Designing a small helical binder for a TlpA family reductase

How can a small helical protein hold on to a surface made largely of loops? The site on this target, a TlpA family protein disulfide reductase from Bacteroidota, mixed aromatic rings and prolines with polar side chains and exposed backbone. A binder had to cover the greasy parts while leaving the polar groups with partners. Every structure and outcome here reflected a computer's prediction of the interface, and none came from a laboratory measurement.

The target sequence was: MRKGIWAGVVGLVWAQPLPSRSWAQIAAHLRAHPDTLYVLNFWSTWCRPCIAELPHLQAAWRQVRDSLPLQVWLISLDFPPDGAKKAAALLRQKGITLPAFWLEEQDPNTWMPQVNPDWQGTIPYTQAGLQGPIHPEAFPSPEAVRAFLLKAWRERSP

The starting binder, a minibinder of 83 residues, was: QNEKAFEEAIELVKELAKEDELEIDIEDFRKSFKKLLKELKEYSGGKIDFTDKEVLLRMARLYYQKYAGKIEEEEEEEEEEEQ

Here is the predicted structure of the unmutated complex.
Amino acid sequence: MRKGIWAGVVGLVWAQPLPSRSWAQIAAHLRAHPDTLYVLNFWSTWCRPCIAELPHLQAAWRQVRDSLPLQVWLISLDFPPDGAKKAAALLRQKGITLPAFWLEEQDPNTWMPQVNPDWQGTIPYTQAGLQGPIHPEAFPSPEAVRAFLLKAWRERSP
Amino acid sequence: QNEKAFEEAIELVKELAKEDELEIDIEDFRKSFKKLLKELKEYSGGKIDFTDKEVLLRMARLYYQKYAGKIEEEEEEEEEEEQ
């Protein structure tokens, strides 16, 4: 009888927020690991096309992970104070296990031009590394993502 | 300059809504956007300068995506209830 209360409490423990990062921290990490290509996807829980493409990103990454030193990172732009928690809950609900972070900076002029000075702020937005190709809209399929990942990898190596 | 930059952001939102063929209550948008900016300023300890035009334009684009998505979600719920 009383064990039913335990199940409800366990459910609350599973909603851990995404770890917070600034853009400076993300960029520093990328510079420190030049042998790995980090493909950065900017998204939010209120962005329906962002959510729709999440499975495509994961499926495509799984197709290349054994042959390329490449990671796909999800960077949530959800607003405080509960954005990091909402983003984590949604990724868990959708079965997305890609590395994910909450961007702690709320002033887009402190970070957005540093990512790409031509970016107007619309999401989904995907960028390979610090200076690689971009995809400023949703990917329609895992095949489209895979093509982008392979192109970004080829252009990374002179 | 502050009010001018904010009004430019509101004009941007009107154009975005027109491009999306979405009817929005611009005064409701204005109020909710001001509320967001106030909440973000308080969250940052008062350090964010929302009087800068580029800050306002980019925030308006980002917040418009959230605002428009909520309207579309509400319309889908109404259609499902009518079925």

The binder approached with two helices and the loop between them. On its second helix, L36, L40 and Y43 covered the target's F79, P80 and P81, while loop residue I48 lay against the target's Q106 and D107. Its third helix ran past the target's P108, N109 and M112 and on toward W46 and R48. This was the best design so far when the replacements began.

Under R58L+M59W+R61E, predicted binding was much worse. All three sat on the binder's third helix. R58 had lain across the target's P108, M112 and P113 and hydrogen-bonded to N109, M59 had touched F79 and P108, and R61 had met Q120. Leucine could not supply that hydrogen bond, tryptophan added bulk, and glutamate reversed a charge. The mutant had no reliable placement on the target, so the cause stayed unresolved.

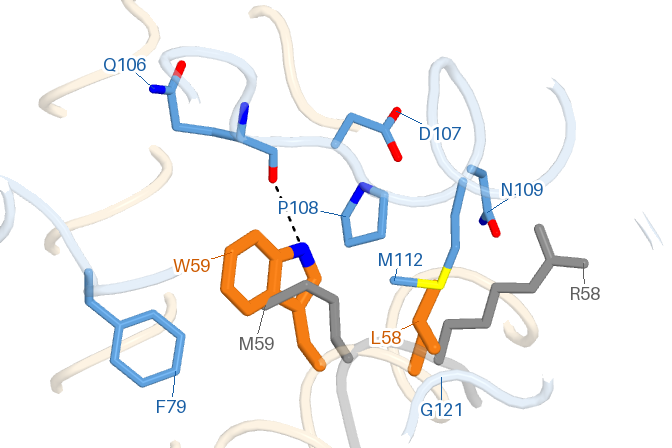
R58L and M59W are shown near the target's F79, P108, N109 and M112, with old side chains in gray, new ones in orange and target residues in blue. In every panel, a dashed line is a polar contact in that particular model; the discussion ignores those that don't recur across predictions.

The consequence of V13A+L36F+V55T was stronger predicted binding. Position 13, on the first helix, made no lasting contact either way. F36 met the target's F79 as leucine had, now ring against ring. V55 had rested on the target's D107 and N109, whereas threonine, similar in shape but carrying a hydroxyl, hydrogen-bonded to D107. Either interface change could have helped, even though the binder's L40 and M59 lost touch with F79. This mutant became the best design so far.

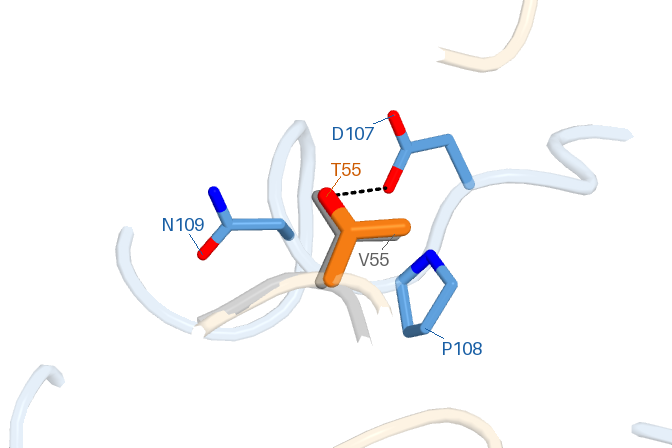
V55T is shown beside the target's D107, P108 and N109.

With D52Y+L62A+K66E, predicted binding went sharply downward. The binder's D52, in the loop, had only grazed the target's N109. On the third helix, L62 had sat among the target's F79, P108 and M112, and K66 had lain against W46 and F79. Alanine presumably left a hydrophobic gap, and glutamate brought negative charge toward the rings, but no dependable complex emerged to check either idea.

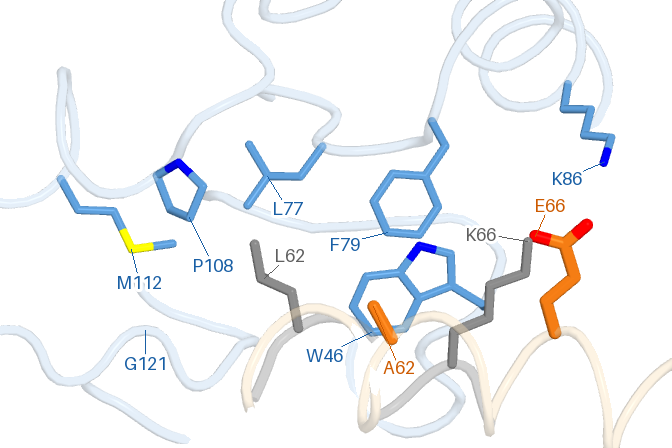
L62A and K66E are shown among the target's W46, L77, F79, P108 and M112.

F36A+R58K+Q65E left predicted affinity greatly diminished, again without a trustworthy arrangement of the two proteins. Alanine removed the ring that had met the target's F79. Lysine kept the charge at 58 but lacked the branched guanidinium that had bridged the target's N109 and the backbone of W119. Q65, on the third helix, had hydrogen-bonded to the target's backbone at G121 and I123, and glutamate lacked its donor group. Any of these could have mattered.

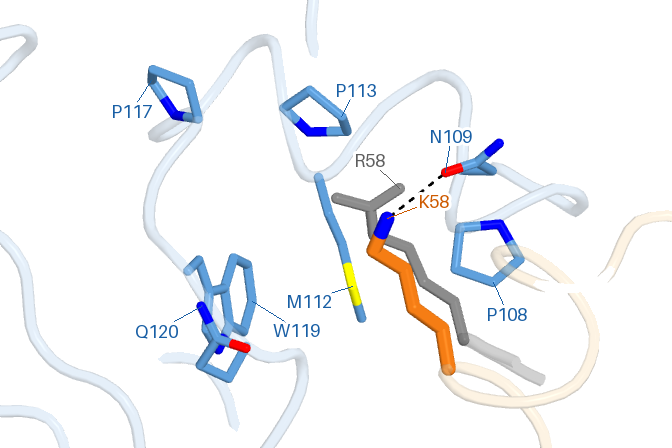
R58K is shown near the target's N109, M112, P113 and W119.

The mutant F36V+Y43V+R58M gave a large predicted loss. V36 no longer held contact with the target's F79. Y43 had spanned the target's P80, P81 and Q106, but valine reached only P80. M58 stayed against the target's P108, N109 and P113 without arginine's hydrogen bonds. The likely reading was that the second helix covered too little, perhaps compounded by the change at 58.

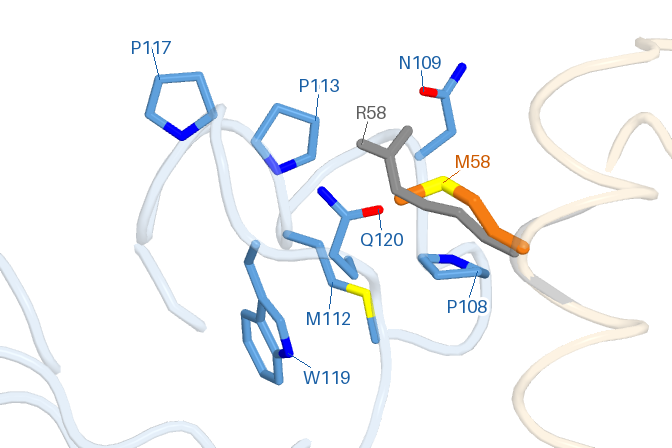
R58M is shown near the target's P108, N109, P113 and W119.

Under D52N+R61V+K66Y, binding was predicted to be better. N52 skimmed the target's N109 just as aspartate had. R61 had stretched along the target's Q120, G121 and T122, while the compact valine touched only G121, and the binder's R58 now reached Q120. Y66 kept lysine's partners, the target's W46 and F79, and an aromatic ring plausibly suited them better, though its contribution was not isolated. These replacements joined the earlier ones in the best design so far.

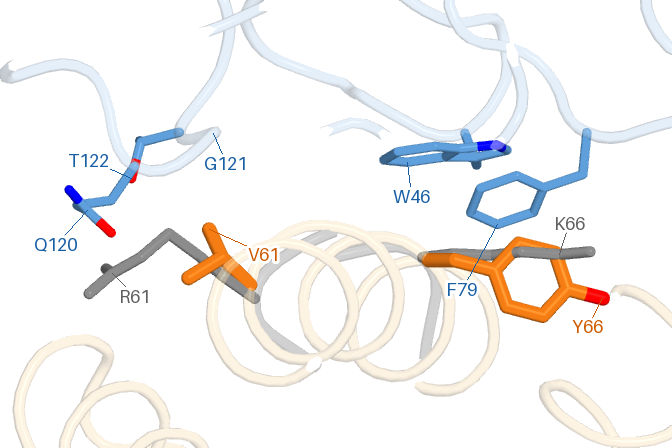
R61V and K66Y are shown with the target's W46, F79, Q120, G121 and T122.

I48V+D49N+E54Q roughly preserved predicted binding. In the binder's loop, the smaller V48 still met the target's Q106 and D107, while N49 lost a faint contact with D107. Q54 remained at the fringe near the target's N109, to which the binder's N52 now hydrogen-bonded. Removing two peripheral negative charges brought no evident benefit, and the mutant was not carried forward.

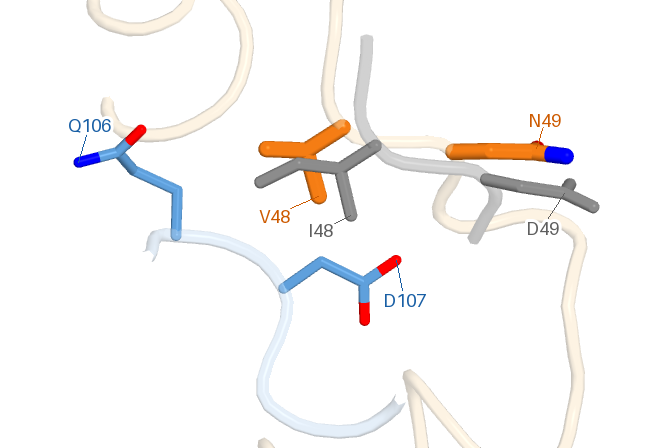
I48V and D49N are shown beside the target's Q106 and D107.

For K34R+I48V+R58I, predicted binding moved in no clear direction. Position 34, on the second helix, stayed out of the interface, and V48 again kept its contacts. I58 gave up the hydrogen bonds to the target's N109 and W119 but lay against P108, N109 and M112. So those bonds were apparently dispensable here, perhaps because a branched hydrophobic side chain covered the patch well enough. The best design so far kept its arginine.

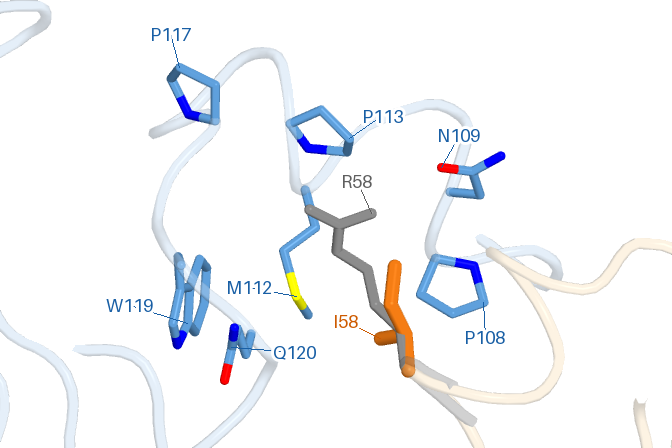
R58I is shown near the target's P108, N109, M112 and W119.

With M59L+Y66H+E72R, predicted affinity was retained. L59 touched the target's P108 as methionine had, and H66 offered a smaller ring to the target's W46 and F79. Farther along the third helix, E72 had touched the target's R48, while arginine, bearing the same charge as R48, did not. That contact seemed to matter little. Nothing was carried forward.

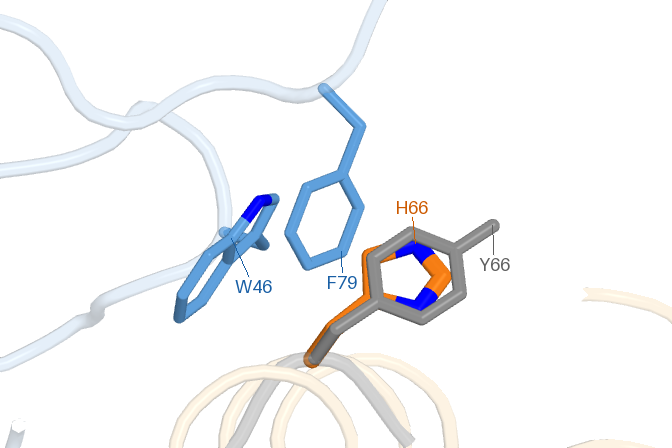
Y66H is shown beside the target's W46 and F79.

I48A+M59V+L62W brought a large predicted loss. A48 scarcely reached the target's Q106 and lost D107, while V59 still met P108. W62 kept leucine's partners, added the target's W46, L77 and W111, and hydrogen-bonded to the backbone of G121. A wider reach was evidently no guarantee of a better design. The bulky ring may have disturbed the fit, since the binder's L40, T55 and R58 each lost contact with part of the site, but the shortened loop residue could also have been responsible.

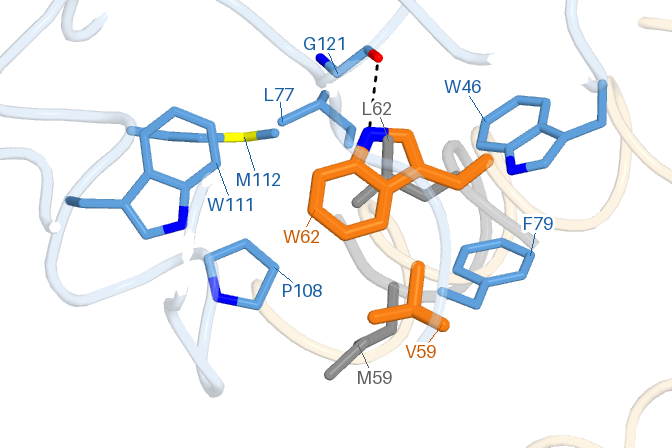
L62W and M59V are shown among the target's W46, L77, F79, P108, W111, M112 and G121.

Under L40M+R58F+V61F, predicted binding was worse. M40 kept the target's P80 but lost Q106. F58 covered arginine's patch, from the target's P108 to Q120, without its hydrogen bonds, and F61 touched Q120 instead of G121. Since isoleucine had been tolerated at 58, the missing bonds seemed an incomplete explanation. Two rigid rings on neighboring helical turns may have fitted this stretch poorly.

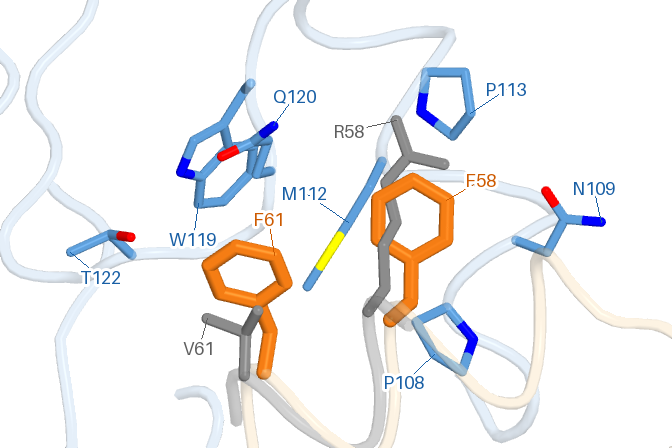
R58F and V61F are shown near the target's P108, N109, M112, P113 and Q120.

The consequence of F36R+L62K+E72R was essentially unchanged predicted binding. R36 still lay against the target's F79. K62 left the target's P108, M112 and G121, but kept F79, reached W46 and L77, and hydrogen-bonded to the L77 backbone. R72 again lost the target's R48. Long, flexible side chains could apparently lay their carbon atoms against the rings, with lysine also finding a partner for its tip. The best design so far stayed in place.

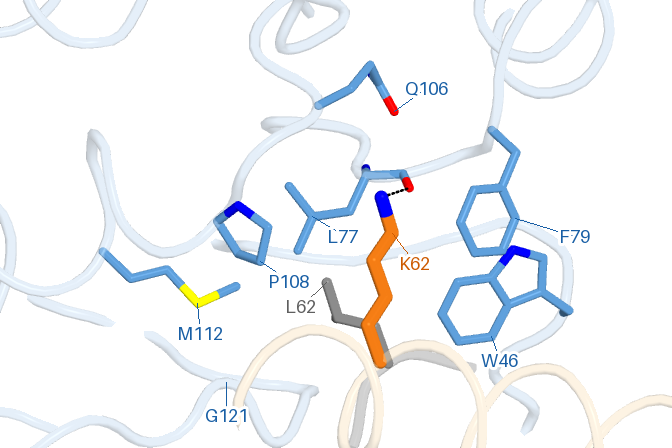
L62K is shown among the target's W46, L77, F79, P108 and M112.

With R58M+M59Q+Q65M, predicted binding went downward. M58 covered the target's P108, N109, M112 and P113 but made no hydrogen bonds, and Q59 put a polar group beside P108. M65 remained against the target's W46 and T122 and touched I123, yet could not replace glutamine's bonds to the backbone. Leaving that backbone without its partner was one plausible cost among several.

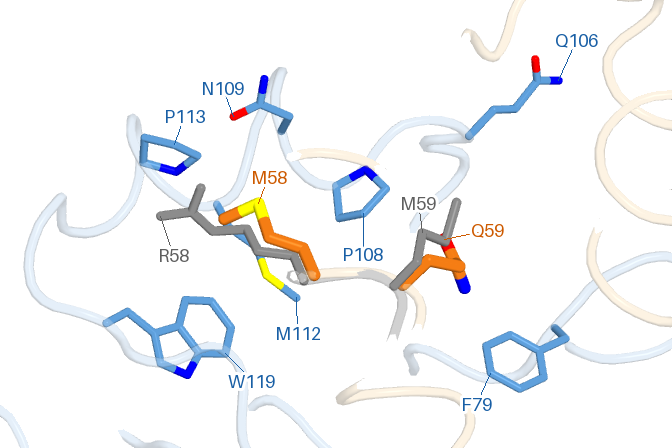
R58M and M59Q are shown near the target's F79, P108, N109, M112 and P113.

L40F+Q65E+G69E greatly diminished predicted affinity. F40 kept leucine's contacts with the target's P80 and Q106. On the third helix, G69 had only brushed the target's W46, and glutamate there formed a salt bridge with R48 as the binder's E72 lost touch with it. E65 stayed against the target's W46 and T122 but lost the backbone hydrogen bonds to G121 and I123. A carboxylate cannot donate to a backbone carbonyl, which made 65 the leading suspect, although it was never changed alone.

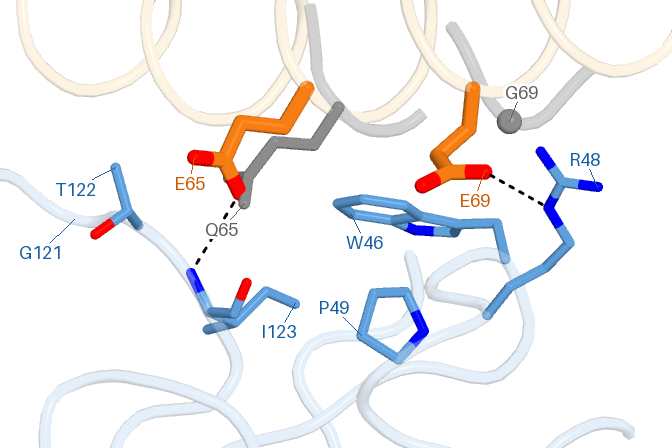
Q65E and G69E are shown with the target's W46, R48, G121, T122 and I123.

The mutant I48M+R58N+L62V gave a large predicted loss. M48 kept the target's Q106 and D107, but the short N58 reached only P108. V62 touched the target's W46 and F79 while losing P108, M112 and G121. The binder's T55 also lost its hydrogen bond to D107, and Q65 its bond to G121. Shortening both 58 and 62 probably left the middle of the site poorly covered.

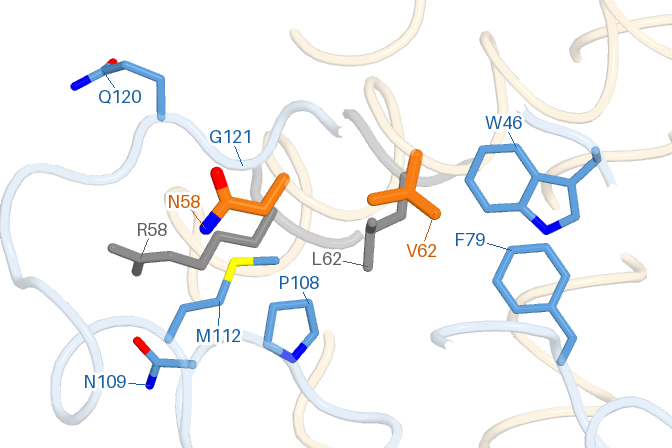
R58N and L62V are shown near the target's W46, F79, P108, N109, M112 and G121.

The best design overall therefore combined V13A+L36F+V55T with D52N+R61V+K66Y. It was predicted to bind far better than the starting design, and its interface was modelled with confidence.

Its sequence was: QNEKAFEEAIELAKELAKEDELEIDIEDFRKSFKKFLKELKEYSGGKIDFTNKETLLRMAVLYYQYYAGKIEEEEEEEEEEEQ

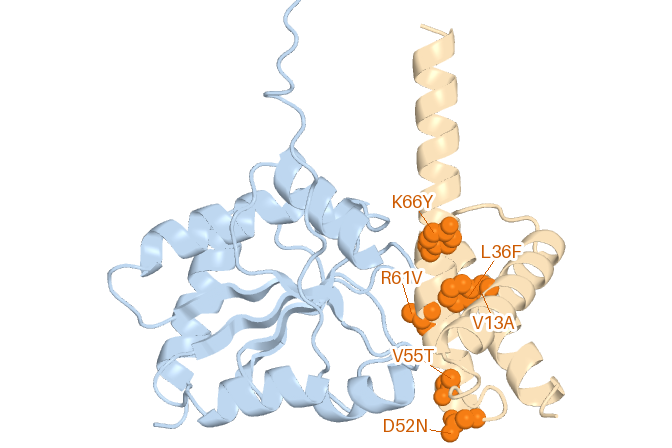
The whole final complex is shown with the target in pale blue, the binder in pale orange and the side chains that differ from the start as orange spheres.

So what did this target want from a binder? With the caution that replacements always came in groups, the predictions favored broad coverage of the target's F79, P80 and P81 by the binder's F36, L40 and Y43. Arginine could serve at 36, whereas alanine and valine appeared only in much poorer mutants. Near the target's Q106 and D107, they favored a hydrophobic residue at least as large as valine at 48, and a hydrogen-bonding threonine at 55.

Along the rest of the third helix, they favored arginine or isoleucine at 58 over the target's P108 and M112, methionine or leucine at 59, a compact valine at 61, and leucine at 62, with lysine tolerated. They also favored glutamine at 65 to bond with the target's backbone, and a ring at 66 against W46 and F79. The binder's E76 kept a salt bridge to the target's R48 but was never varied, while E72 appeared expendable. The replacements to avoid, as far as these predictions went, were short side chains at 36, 43, 58 and 62, bulky rings at 58, 61 and 62, and glutamate at 65 or 66.